Researcher: The target is the histidine-containing phosphotransfer protein from Amygdaloideae.

Target sequence: MSGTRLEQQLKSFISSLREQGILDHRFNQMKELENETPGLVMEVITLVLRDGDVGIEELTRNLRERDINYPKVADLAHKLKGIGSSVGGCRVATACVELRQASNAKNKQRCLADFDAVKREYLVLRESLSHILQMERTINADAQKAT

Starting minibinder: QFDFEYILKVIFEVLQELYIFPFEKILEDDLDDDEKEELKKKIRKAIKKYKEKFEEYEDEIDDDVDDEEERKKIKPLLKYGNQILDDFEEELDN

In silico complex, binder last:
Amino acid sequence: MSGTRLEQQLKSFISSLREQGILDHRFNQMKELENETPGLVMEVITLVLRDGDVGIEELTRNLRERDINYPKVADLAHKLKGIGSSVGGCRVATACVELRQASNAKNKQRCLADFDAVKREYLVLRESLSHILQMERTINADAQKAT
Amino acid sequence: QFDFEYILKVIFEVLQELYIFPFEKILEDDLDDDEKEELKKKIRKAIKKYKEKFEEYEDEIDDDVDDEEERKKIKPLLKYGNQILDDFEEELDN
């Protein structure tokens, strides 16, 4: 009973994220692969949030410097694109492409502005994924009680 | 070494290299037909490289990963990586 309601709430939440473009179809492809091993999505989200948080921290430190190491910023943005894309975080990925282009152009003002956009989109993705993770944990806990 | 996180990092590399930027560059007006074909060739080479990596991982998983629970987690992740590569290949071929 409550497990079915929670599963429907999760499905509706994911649909809402898809409508807003926070997640793309890749997230749903990944979720469909859980049929043999429950928890694929939860484990991927856990690692993406860990590595995404590190990526944001590293970008923050590098963009705080008086003399910006533009190749390093470009590399970090490029890596964060891969991380975000793996869960369907297309808005994060797009923002990271813009930051990498600004870094390749060695344009400090553009880098700072584009990194603000990266941070905003990552926070949206982070909050969305954290909510999914919490709902998945609750669903799994309820399933264990029923058995 | 050969575990769920290692394979996920390879998936990050696939998306780092192939998602958005190379395909947008093909559509830009400032590349001529020869430049577009060279870029497509580089994309195909990258897809082939990663498909060969995932095939190797699939062949080695039973020998290289002792823990059954770890093998069970890795297998759907490898399938996910191959689906991503198939999508890029289809996009390139139209």
């Amino acid at each position: 009973m409550s497990g079915t309601r929670l599963e429907q709430q999760l499905k509706s939440f994911i649909s809402s994220l898809r409508e807003q473009g926070i997640l793309d179809h890749r997230f749903n492809q990944m979720k469909e692969l859980e049929n043999e091993t429950p928890g694929l999505v939860m484990e991927v989200i856990t690692l993406v949030l860990r590595d995404g948080d590190v990526g944001i921290e590293e970008l923050t430190r590098n963009l705080r410097e008086r003399d910006i190491n533009y190749p390093k910023v470009a590399d970090l943005a490029h890596k964060l694109k891969g991380i975000g894309s793996s869960v369907g975080g297309c808005r994060v990925a797009t923002a990271c492409v813009e930051l990498r282009q600004a870094s390749n152009a060695k344009n400090k003002q553009r880098c700072l502005a584009d990194f603000d956009a990266v941070k905003r989109e990552y926070l949206v993705l982070r909050e969305s994924l954290s909510h999914i993770l919490q709902m998945e944990r609750t669903i799994n806990a309820d399933a264990q009680k029923a058995t | 070494q050969f575990d769920f996180e290692y394979i996920l990092k390879v998936i990050f590399e696939v998306l780092q290299e192939l998602y958005i930027f190379p395909f947008e560059k093909i559509l830009e007006d400032d590349l001529d037909d020869d430049e577009k074909e060279e870029l497509k060739k580089k994309i195909r080479k990258a897809i082939k490289k990663y498909k060969e990596k995932f095939e190797e991982y699939e062949d080695e998983i039973d020998d290289d990963v002792d823990d059954e629970e770890e093998r069970k987690k890795i297998k759907p992740l490898l399938k996910y990586g191959n689906q991503i590569l198939d999508d890029f290949e289809e996009e390139l071929d139209n």

Modeller: Every structure and binding outcome here is computed, and none is measured.

Researcher: Tell me plainly whether Leu15Ser/Ile20Thr/Lys72Thr in the binder helps or harms binding.

Modeller: It harms predicted binding badly, so the starting design remains the baseline. Ser15 stays against the target's Ser85 and Ser86 but loses leucine's contact with Arg26. Ile20 rests on the target's Ala93 and Val97, whereas Thr20 only grazes that area. Thr72 keeps the backbone hydrogen bond to target Thr37. Lost nonpolar packing is a plausible cause.

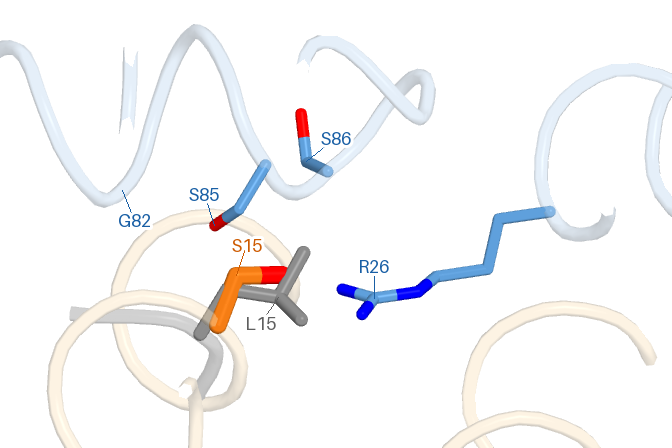
Leu15Ser, with the old side chain gray, the new one orange, and target Arg26, Gly82, Ser85 and Ser86 blue. These views use one predicted model apiece and draw its polar contacts as dashes; the text counts only contacts that most of the models share.

Researcher: Does Phe12Met/Leu77Ala/Gln83Glu make it bind better?

Modeller: No, it is predicted to bind far worse. In the baseline, Phe12 sits among the target's Val48, Gly82, Ile83 and Ser86, while Leu77 meets target Leu40 and Gln83 meets target Leu33. The variant cannot be placed reliably, so its contacts are unknown.

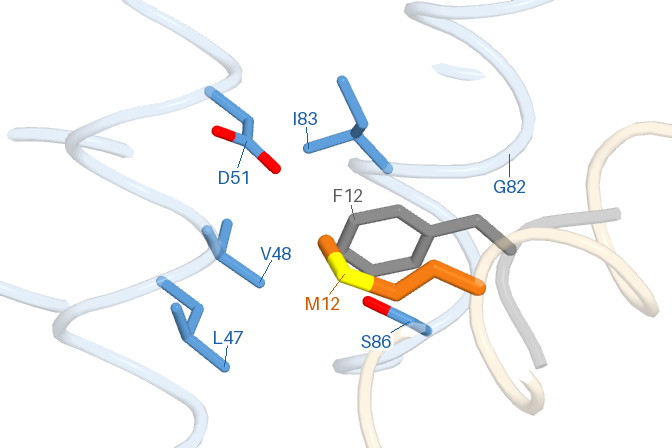
Phe12Met beside target Val48, Gly82, Ile83 and Ser86.

Researcher: Is binding worse or better with Leu15Val/Leu77Phe/Tyr80Phe?

Modeller: Far worse, as modelled. Tyr80 hydrogen-bonds to the target backbone at Arg26 and Ser86. Phe80 still lies against the target's Met30 and Leu33 but has no hydroxyl to make those bonds. Val15 loses the target's Arg26 and Ser85, and although Phe77 keeps target Leu40, the binder's Phe4 loses most of its packing. Any of these losses could contribute.

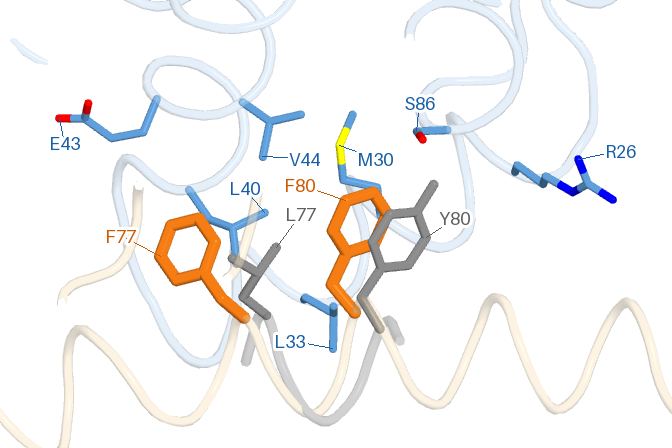
Tyr80Phe and Leu77Phe among target Arg26, Met30, Leu33, Leu40 and Ser86.

Researcher: Does Lys9Phe/Tyr80Asn help or harm?

Modeller: It harms predicted binding severely and leaves no dependable pose. Phenylalanine cannot make Lys9's salt bridge to target Asp51, and asparagine is probably too short to replace Tyr80's ring against the target's Arg26, Met30 and Leu33.

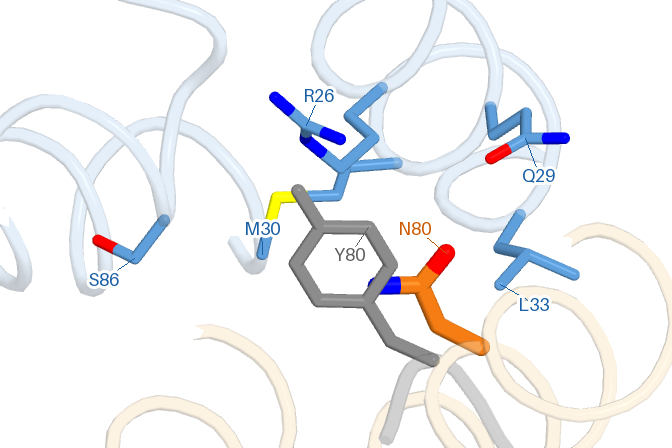
Tyr80Asn with target Arg26, Met30, Leu33 and Ser86.

Researcher: Does Leu15Ile/Leu77Arg improve binding?

Modeller: No, computed binding falls sharply, and the binder shifts position. Arg77 keeps target Leu40 and adds a salt bridge to target Glu43. But Ile15 touches only target Gly82, and the binder's Phe4 leaves the target's Leu40, Val44 and Leu47. The new charge pair apparently cannot make up for the disturbed packing.

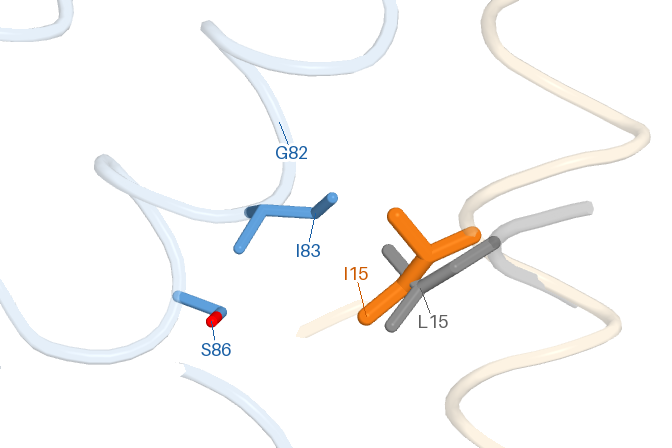
Leu15Ile near target Gly82, Ile83 and Ser86, with the old binder laid onto the new pose.

Researcher: Worse or better with Phe12Leu/Leu15Tyr/Pro76Lys?

Modeller: Much worse in the prediction, with no trustworthy placement. The binder's Phe12 and Leu15 lie side by side on its first helix, both touching target Ser86, while Pro76 meets target Thr37. Shrinking one neighbour and enlarging the other may spoil the fit, though the lysine could also matter.

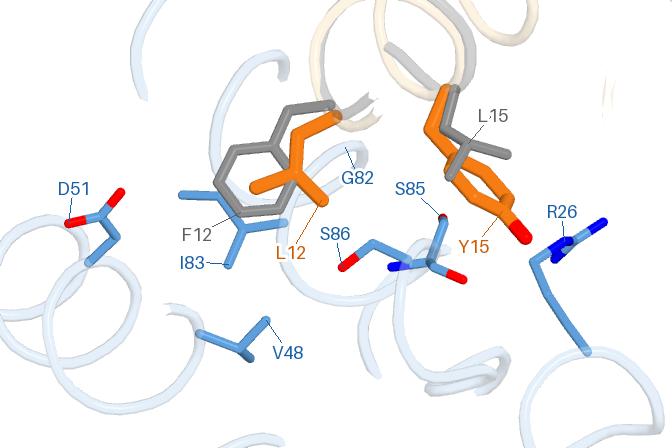
Phe12Leu and Leu15Tyr laid onto the earlier pose, near target Arg26, Val48, Ile83 and Ser86.

Researcher: Tell me whether Phe12Gln/Leu77Tyr helps or harms.

Modeller: Neither, really: predicted binding is about level, and the baseline stays. Gln12 keeps the target's Gly82 and Ile83 but gives up Val48 and Ser86. Tyr77 trades the target's Leu40 for Met30 and Val44. That new packing may offset a loss at binder position 12, or both swaps may simply be tolerated.

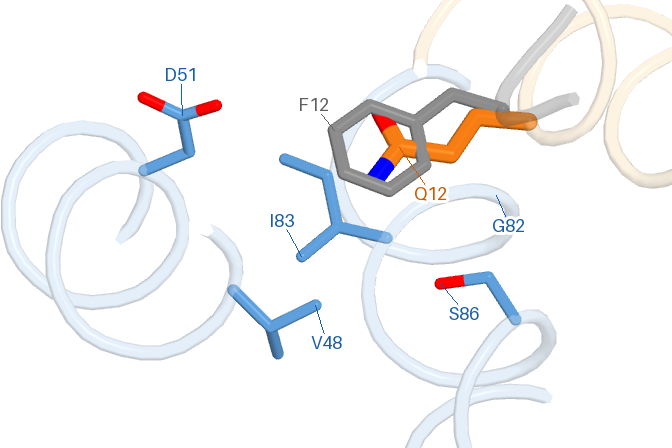
Phe12Gln with target Val48, Gly82, Ile83 and Ser86.

Researcher: Does Gln16Leu/Lys79Arg make it bind better?

Modeller: No, expected binding is far weaker, and the pose is uncertain. The binder's Gln16 lies against the target's His78 and Lys79, with backbone hydrogen bonds to His78 and Lys81. Leucine may suit those polar surroundings poorly. The binder's own Lys79, which touches target Leu33, changes too, so the cause is not isolated.

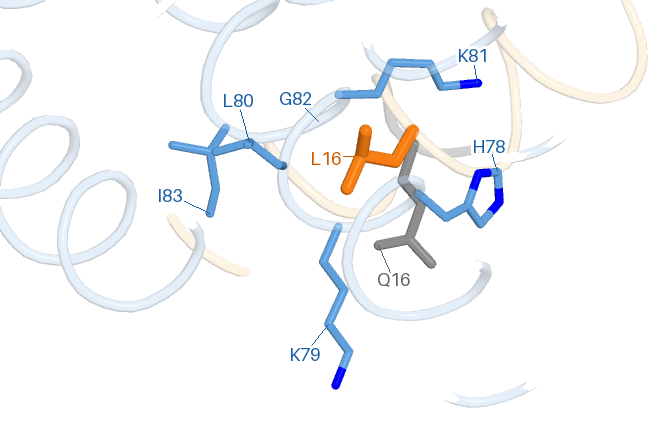
Gln16Leu laid onto the earlier pose, beside target His78, Lys79 and Lys81.

Researcher: Is binding worse or better with Glu5Ile/Leu15Tyr/Ile20Val?

Modeller: Far worse, by prediction. Isoleucine cannot keep Glu5's salt bridge to target Arg50, tyrosine may crowd the target's Ser85 and Ser86, and valine has less reach toward its Ala93 and Val97. Without a reliable pose, these remain possibilities.

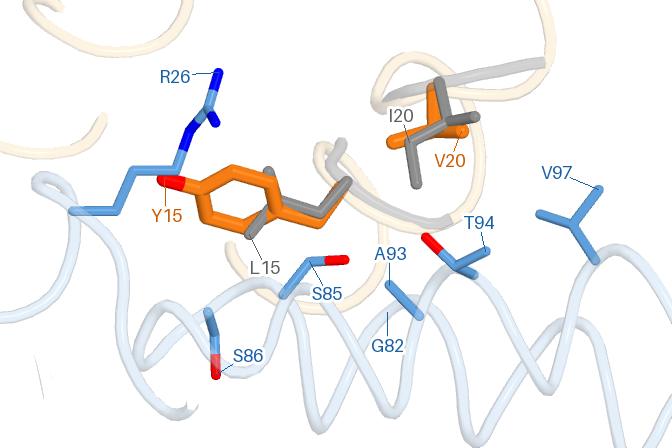
Leu15Tyr and Ile20Val with target Ser85, Ser86, Ala93 and Val97.

Researcher: Does Phe4Trp/Ile20Met help or harm?

Modeller: It greatly harms modelled binding, and no convincing complex emerges. Phe4 fits against the target's Leu40, Glu43, Val44 and Leu47, and Ile20 against its Ala93 and Val97. Both replacements are hydrophobic, which suggests that shape matters at one or both sites.

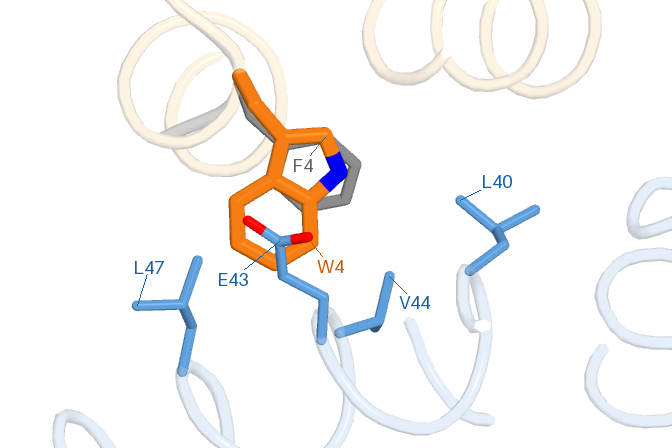
Phe4Trp laid onto the earlier pose, against target Leu40, Glu43, Val44 and Leu47.

Researcher: Does Phe12Tyr/Tyr19Ala improve binding?

Modeller: Yes, predicted binding goes up, and this becomes the baseline. Tyr12 keeps the ring's packing and adds a hydrogen bond to target Asp51, which loses its salbridge partner, the binder's Lys9. Ala19 keeps the backbone bond to target Lys81 but gives up tyrosine's contacts with the target's Asp24, Arg26, Ser85 and Ala93. The binder's Tyr80 also loses its bond to target Arg26. The new hydroxyl is an attractive explanation for the gain, but this step does not separate the swaps.

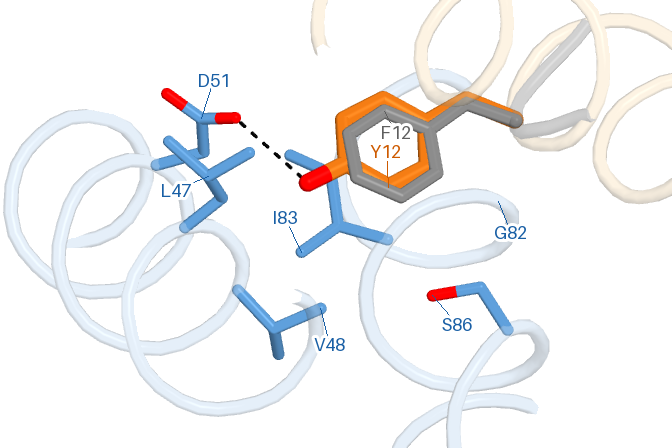
Phe12Tyr with target Val48, Asp51, Gly82, Ile83 and Ser86.

Researcher: On that baseline, is Phe4Leu/Gln16Asn/Lys73Arg worse or better?

Modeller: Worse, as computed. Leu4 touches only the target's Glu43, losing Leu40, Val44 and Leu47. Asn16 loses the backbone bond to target His78 but gains a bond to the backbone of target Gly82, and Arg73 preserves the salt bridge to target Glu43. Losing the ring at binder position 4 seems the likeliest cost.

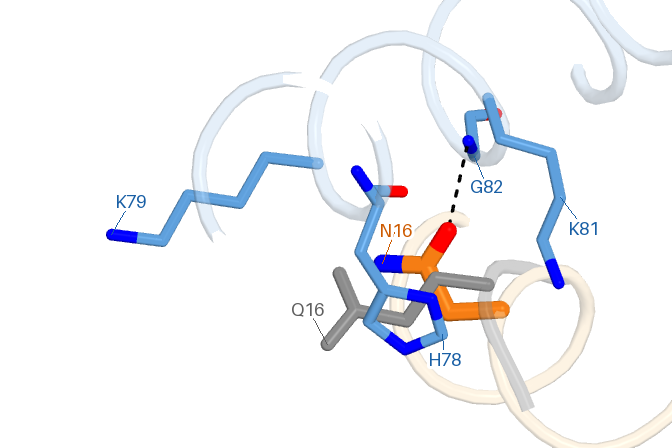
Gln16Asn beside target His78, Lys81 and Gly82.

Researcher: Tell me plainly whether Gln16Leu/Lys73His/Pro76Asn helps or harms.

Modeller: It harms predicted binding heavily, leaving no credible pose. Leucine again replaces a polar residue beside target His78, and histidine, mostly uncharged, is a poor substitute in Lys73's salt bridge to target Glu43. Pro76 only brushes the target in this baseline, though replacing it could alter the binder's helix.

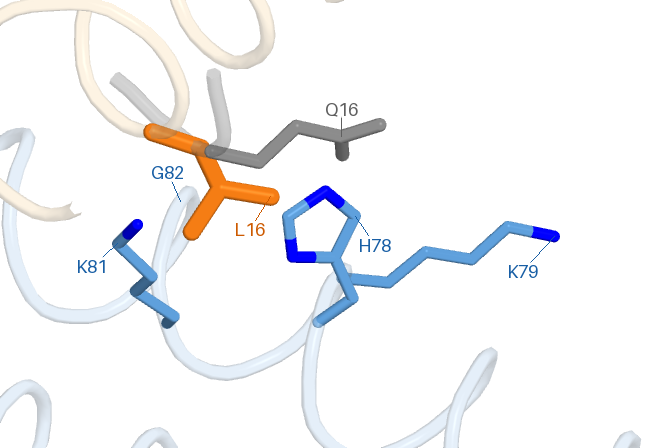
Gln16Leu laid onto the earlier pose, near target His78, Lys79, Lys81 and Gly82.

Researcher: Does Gln16Glu/Phe88Tyr make it bind better?

Modeller: No, modelled binding stays about the same, so the baseline holds. Glu16 adds contact with target Lys79 but loses the backbone bond to target His78. Tyr88 hydrogen-bonds to target Arg26, which Phe88 hardly reaches, while the binder's Gln83 leaves target Leu33. The gains and losses may cancel.

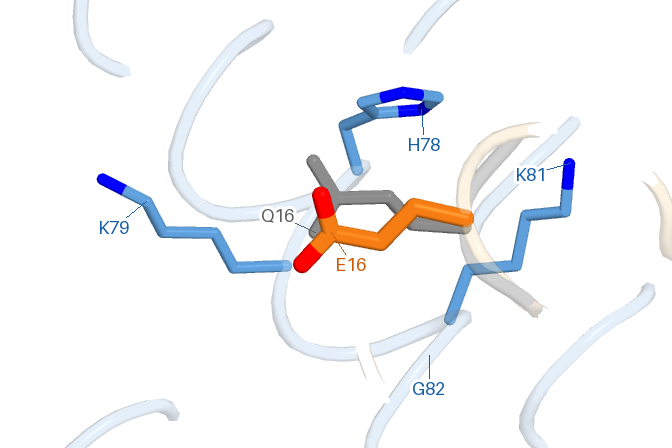
Gln16Glu with target His78, Lys79 and Lys81.

Researcher: Worse or better with Phe4Ile/Gln16Thr?

Modeller: Worse, in the prediction. Like leucine, Ile4 reaches only target Glu43. Thr16 touches target His78 but loses the backbone bonds there and to target Lys81. Nearby, the binder's Ala19 loses its own bond to Lys81, and Ile20 leaves the target's Ala93 and Thr94. Both ends of the binder's first helix appear to loosen.

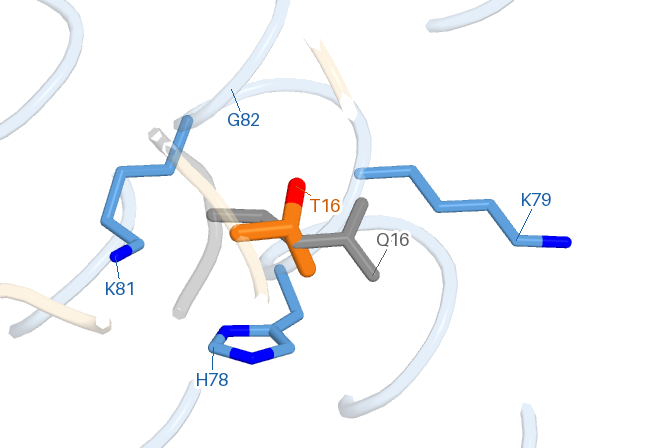
Gln16Thr beside target His78, Lys79 and Lys81.

Researcher: Does Lys9Arg/Leu15Ile/Ile84Val help or harm?

Modeller: It harms expected binding greatly, and the binder has no settled placement. Leu15 and Ile84 both lean on target Arg26 in the baseline, so altered branching and a shorter side chain may weaken that packing. Arginine keeps Lys9's positive charge near target Arg50. The contacts do not really explain so large a drop from such conservative swaps.

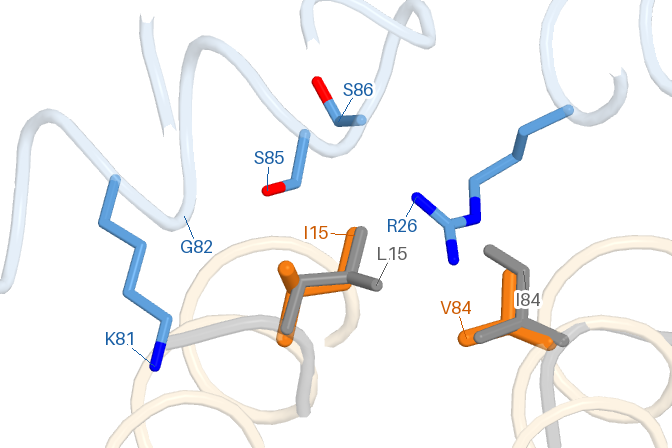
Leu15Ile and Ile84Val laid onto the earlier pose, near target Arg26, Ser85 and Ser86.

Researcher: Does Gln16Glu/Phe21Asp/Gln83Ile improve binding?

Modeller: Yes, computed binding rises, and all three swaps join the baseline. Phe21 scarcely meets the target, whereas Asp21 forms salt bridges with its Lys81 and Arg100 and touches Val97. Glu16 keeps its backbone bonds and adds contact with target Lys79. The binder's Ile83 keeps target Leu33 and adds target Gln29. Acidic side chains plausibly suit the basic patch around Lys81. Since Gln16Glu brings no gain alongside Phe88Tyr, the other swaps may matter more, but neither is isolated.

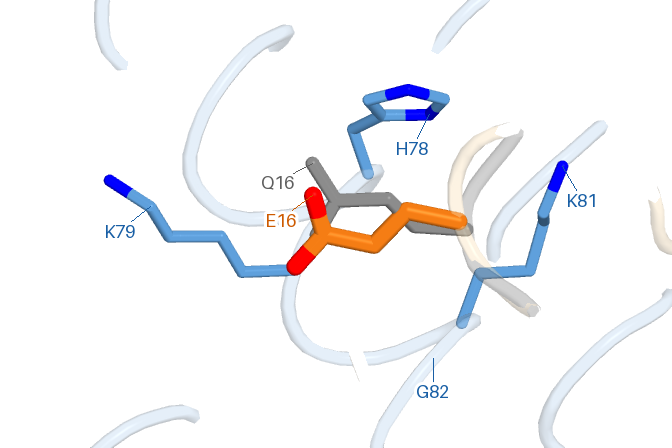
Gln16Glu among target His78, Lys79, Lys81 and Gly82.

Researcher: Is binding worse or better with Phe2Leu/Pro76Ala/Phe88Tyr?

Modeller: Neither; predicted binding is essentially unchanged, and these swaps are not kept. Binder position 2 has no consistent target contact either way. Ala76 sits more closely against the target's Thr37 and Leu40 than proline does, and Tyr88 again bonds to target Arg26. However, the binder's Glu70 comes near the like-charged target Glu43, which may offset those additions.

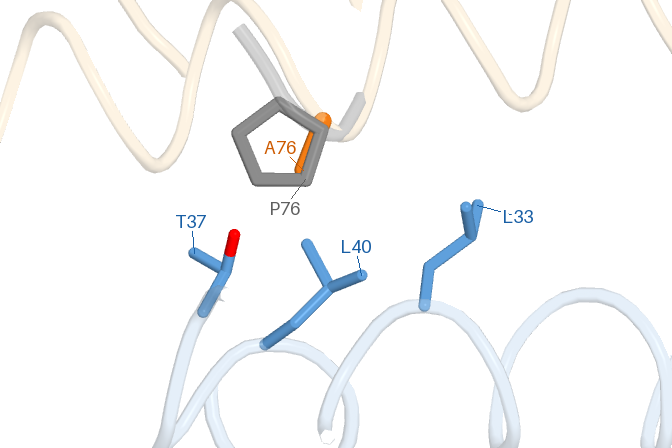
Pro76Ala with target Leu33, Thr37 and Leu40.

Researcher: Which design comes out best overall?

Modeller: The one carrying Phe12Tyr/Gln16Glu/Tyr19Ala/Phe21Asp/Gln83Ile. It is predicted to bind better than the start, with a confidently modelled interface.

Final sequence: QFDFEYILKVIYEVLEELAIDPFEKILEDDLDDDEKEELKKKIRKAIKKYKEKFEEYEDEIDDDVDDEEERKKIKPLLKYGNIILDDFEEELDN

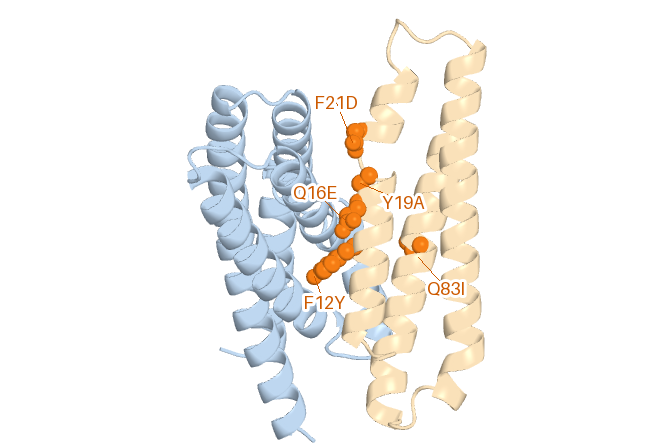
The final complex, with the target pale blue, the binder pale orange, and side chains that differ from the start as orange spheres.

Researcher: What does this target want from a binder?

Modeller: Every step combines swaps, so preferences at single positions are inferences. On the binder's first helix, the predictions favor phenylalanine at position 4 against the target's Leu40, Val44 and Leu47, tyrosine at 12 against its Val48 and Ile83 with a bond to Asp51, and leucine at 15 over its Ser85 and Ser86. Beyond that helix, alanine suffices at 19, and Ile20 covers the target's Ala93 and Val97.

They also favor matched charges: binder Glu16 and Asp21 by the target's Lys79, Lys81 and Arg100, Glu5 opposite target Arg50, and Lys73 opposite target Glu43. On the binder's fourth helix, Tyr80 offers a ring to the target's Met30 and Leu33 and a hydroxyl to its Ser86 backbone, with isoleucines at 83 and 84 packing alongside.

The predictions argue against replacing Phe4, Leu15, Ile20 or Tyr80, even with similar residues, and against leucine at 16, since every variant that does so fares worse. An added polar contact, such as Tyr88's, does not guarantee a predicted gain. The improved designs add such contacts while those four residues stay in place.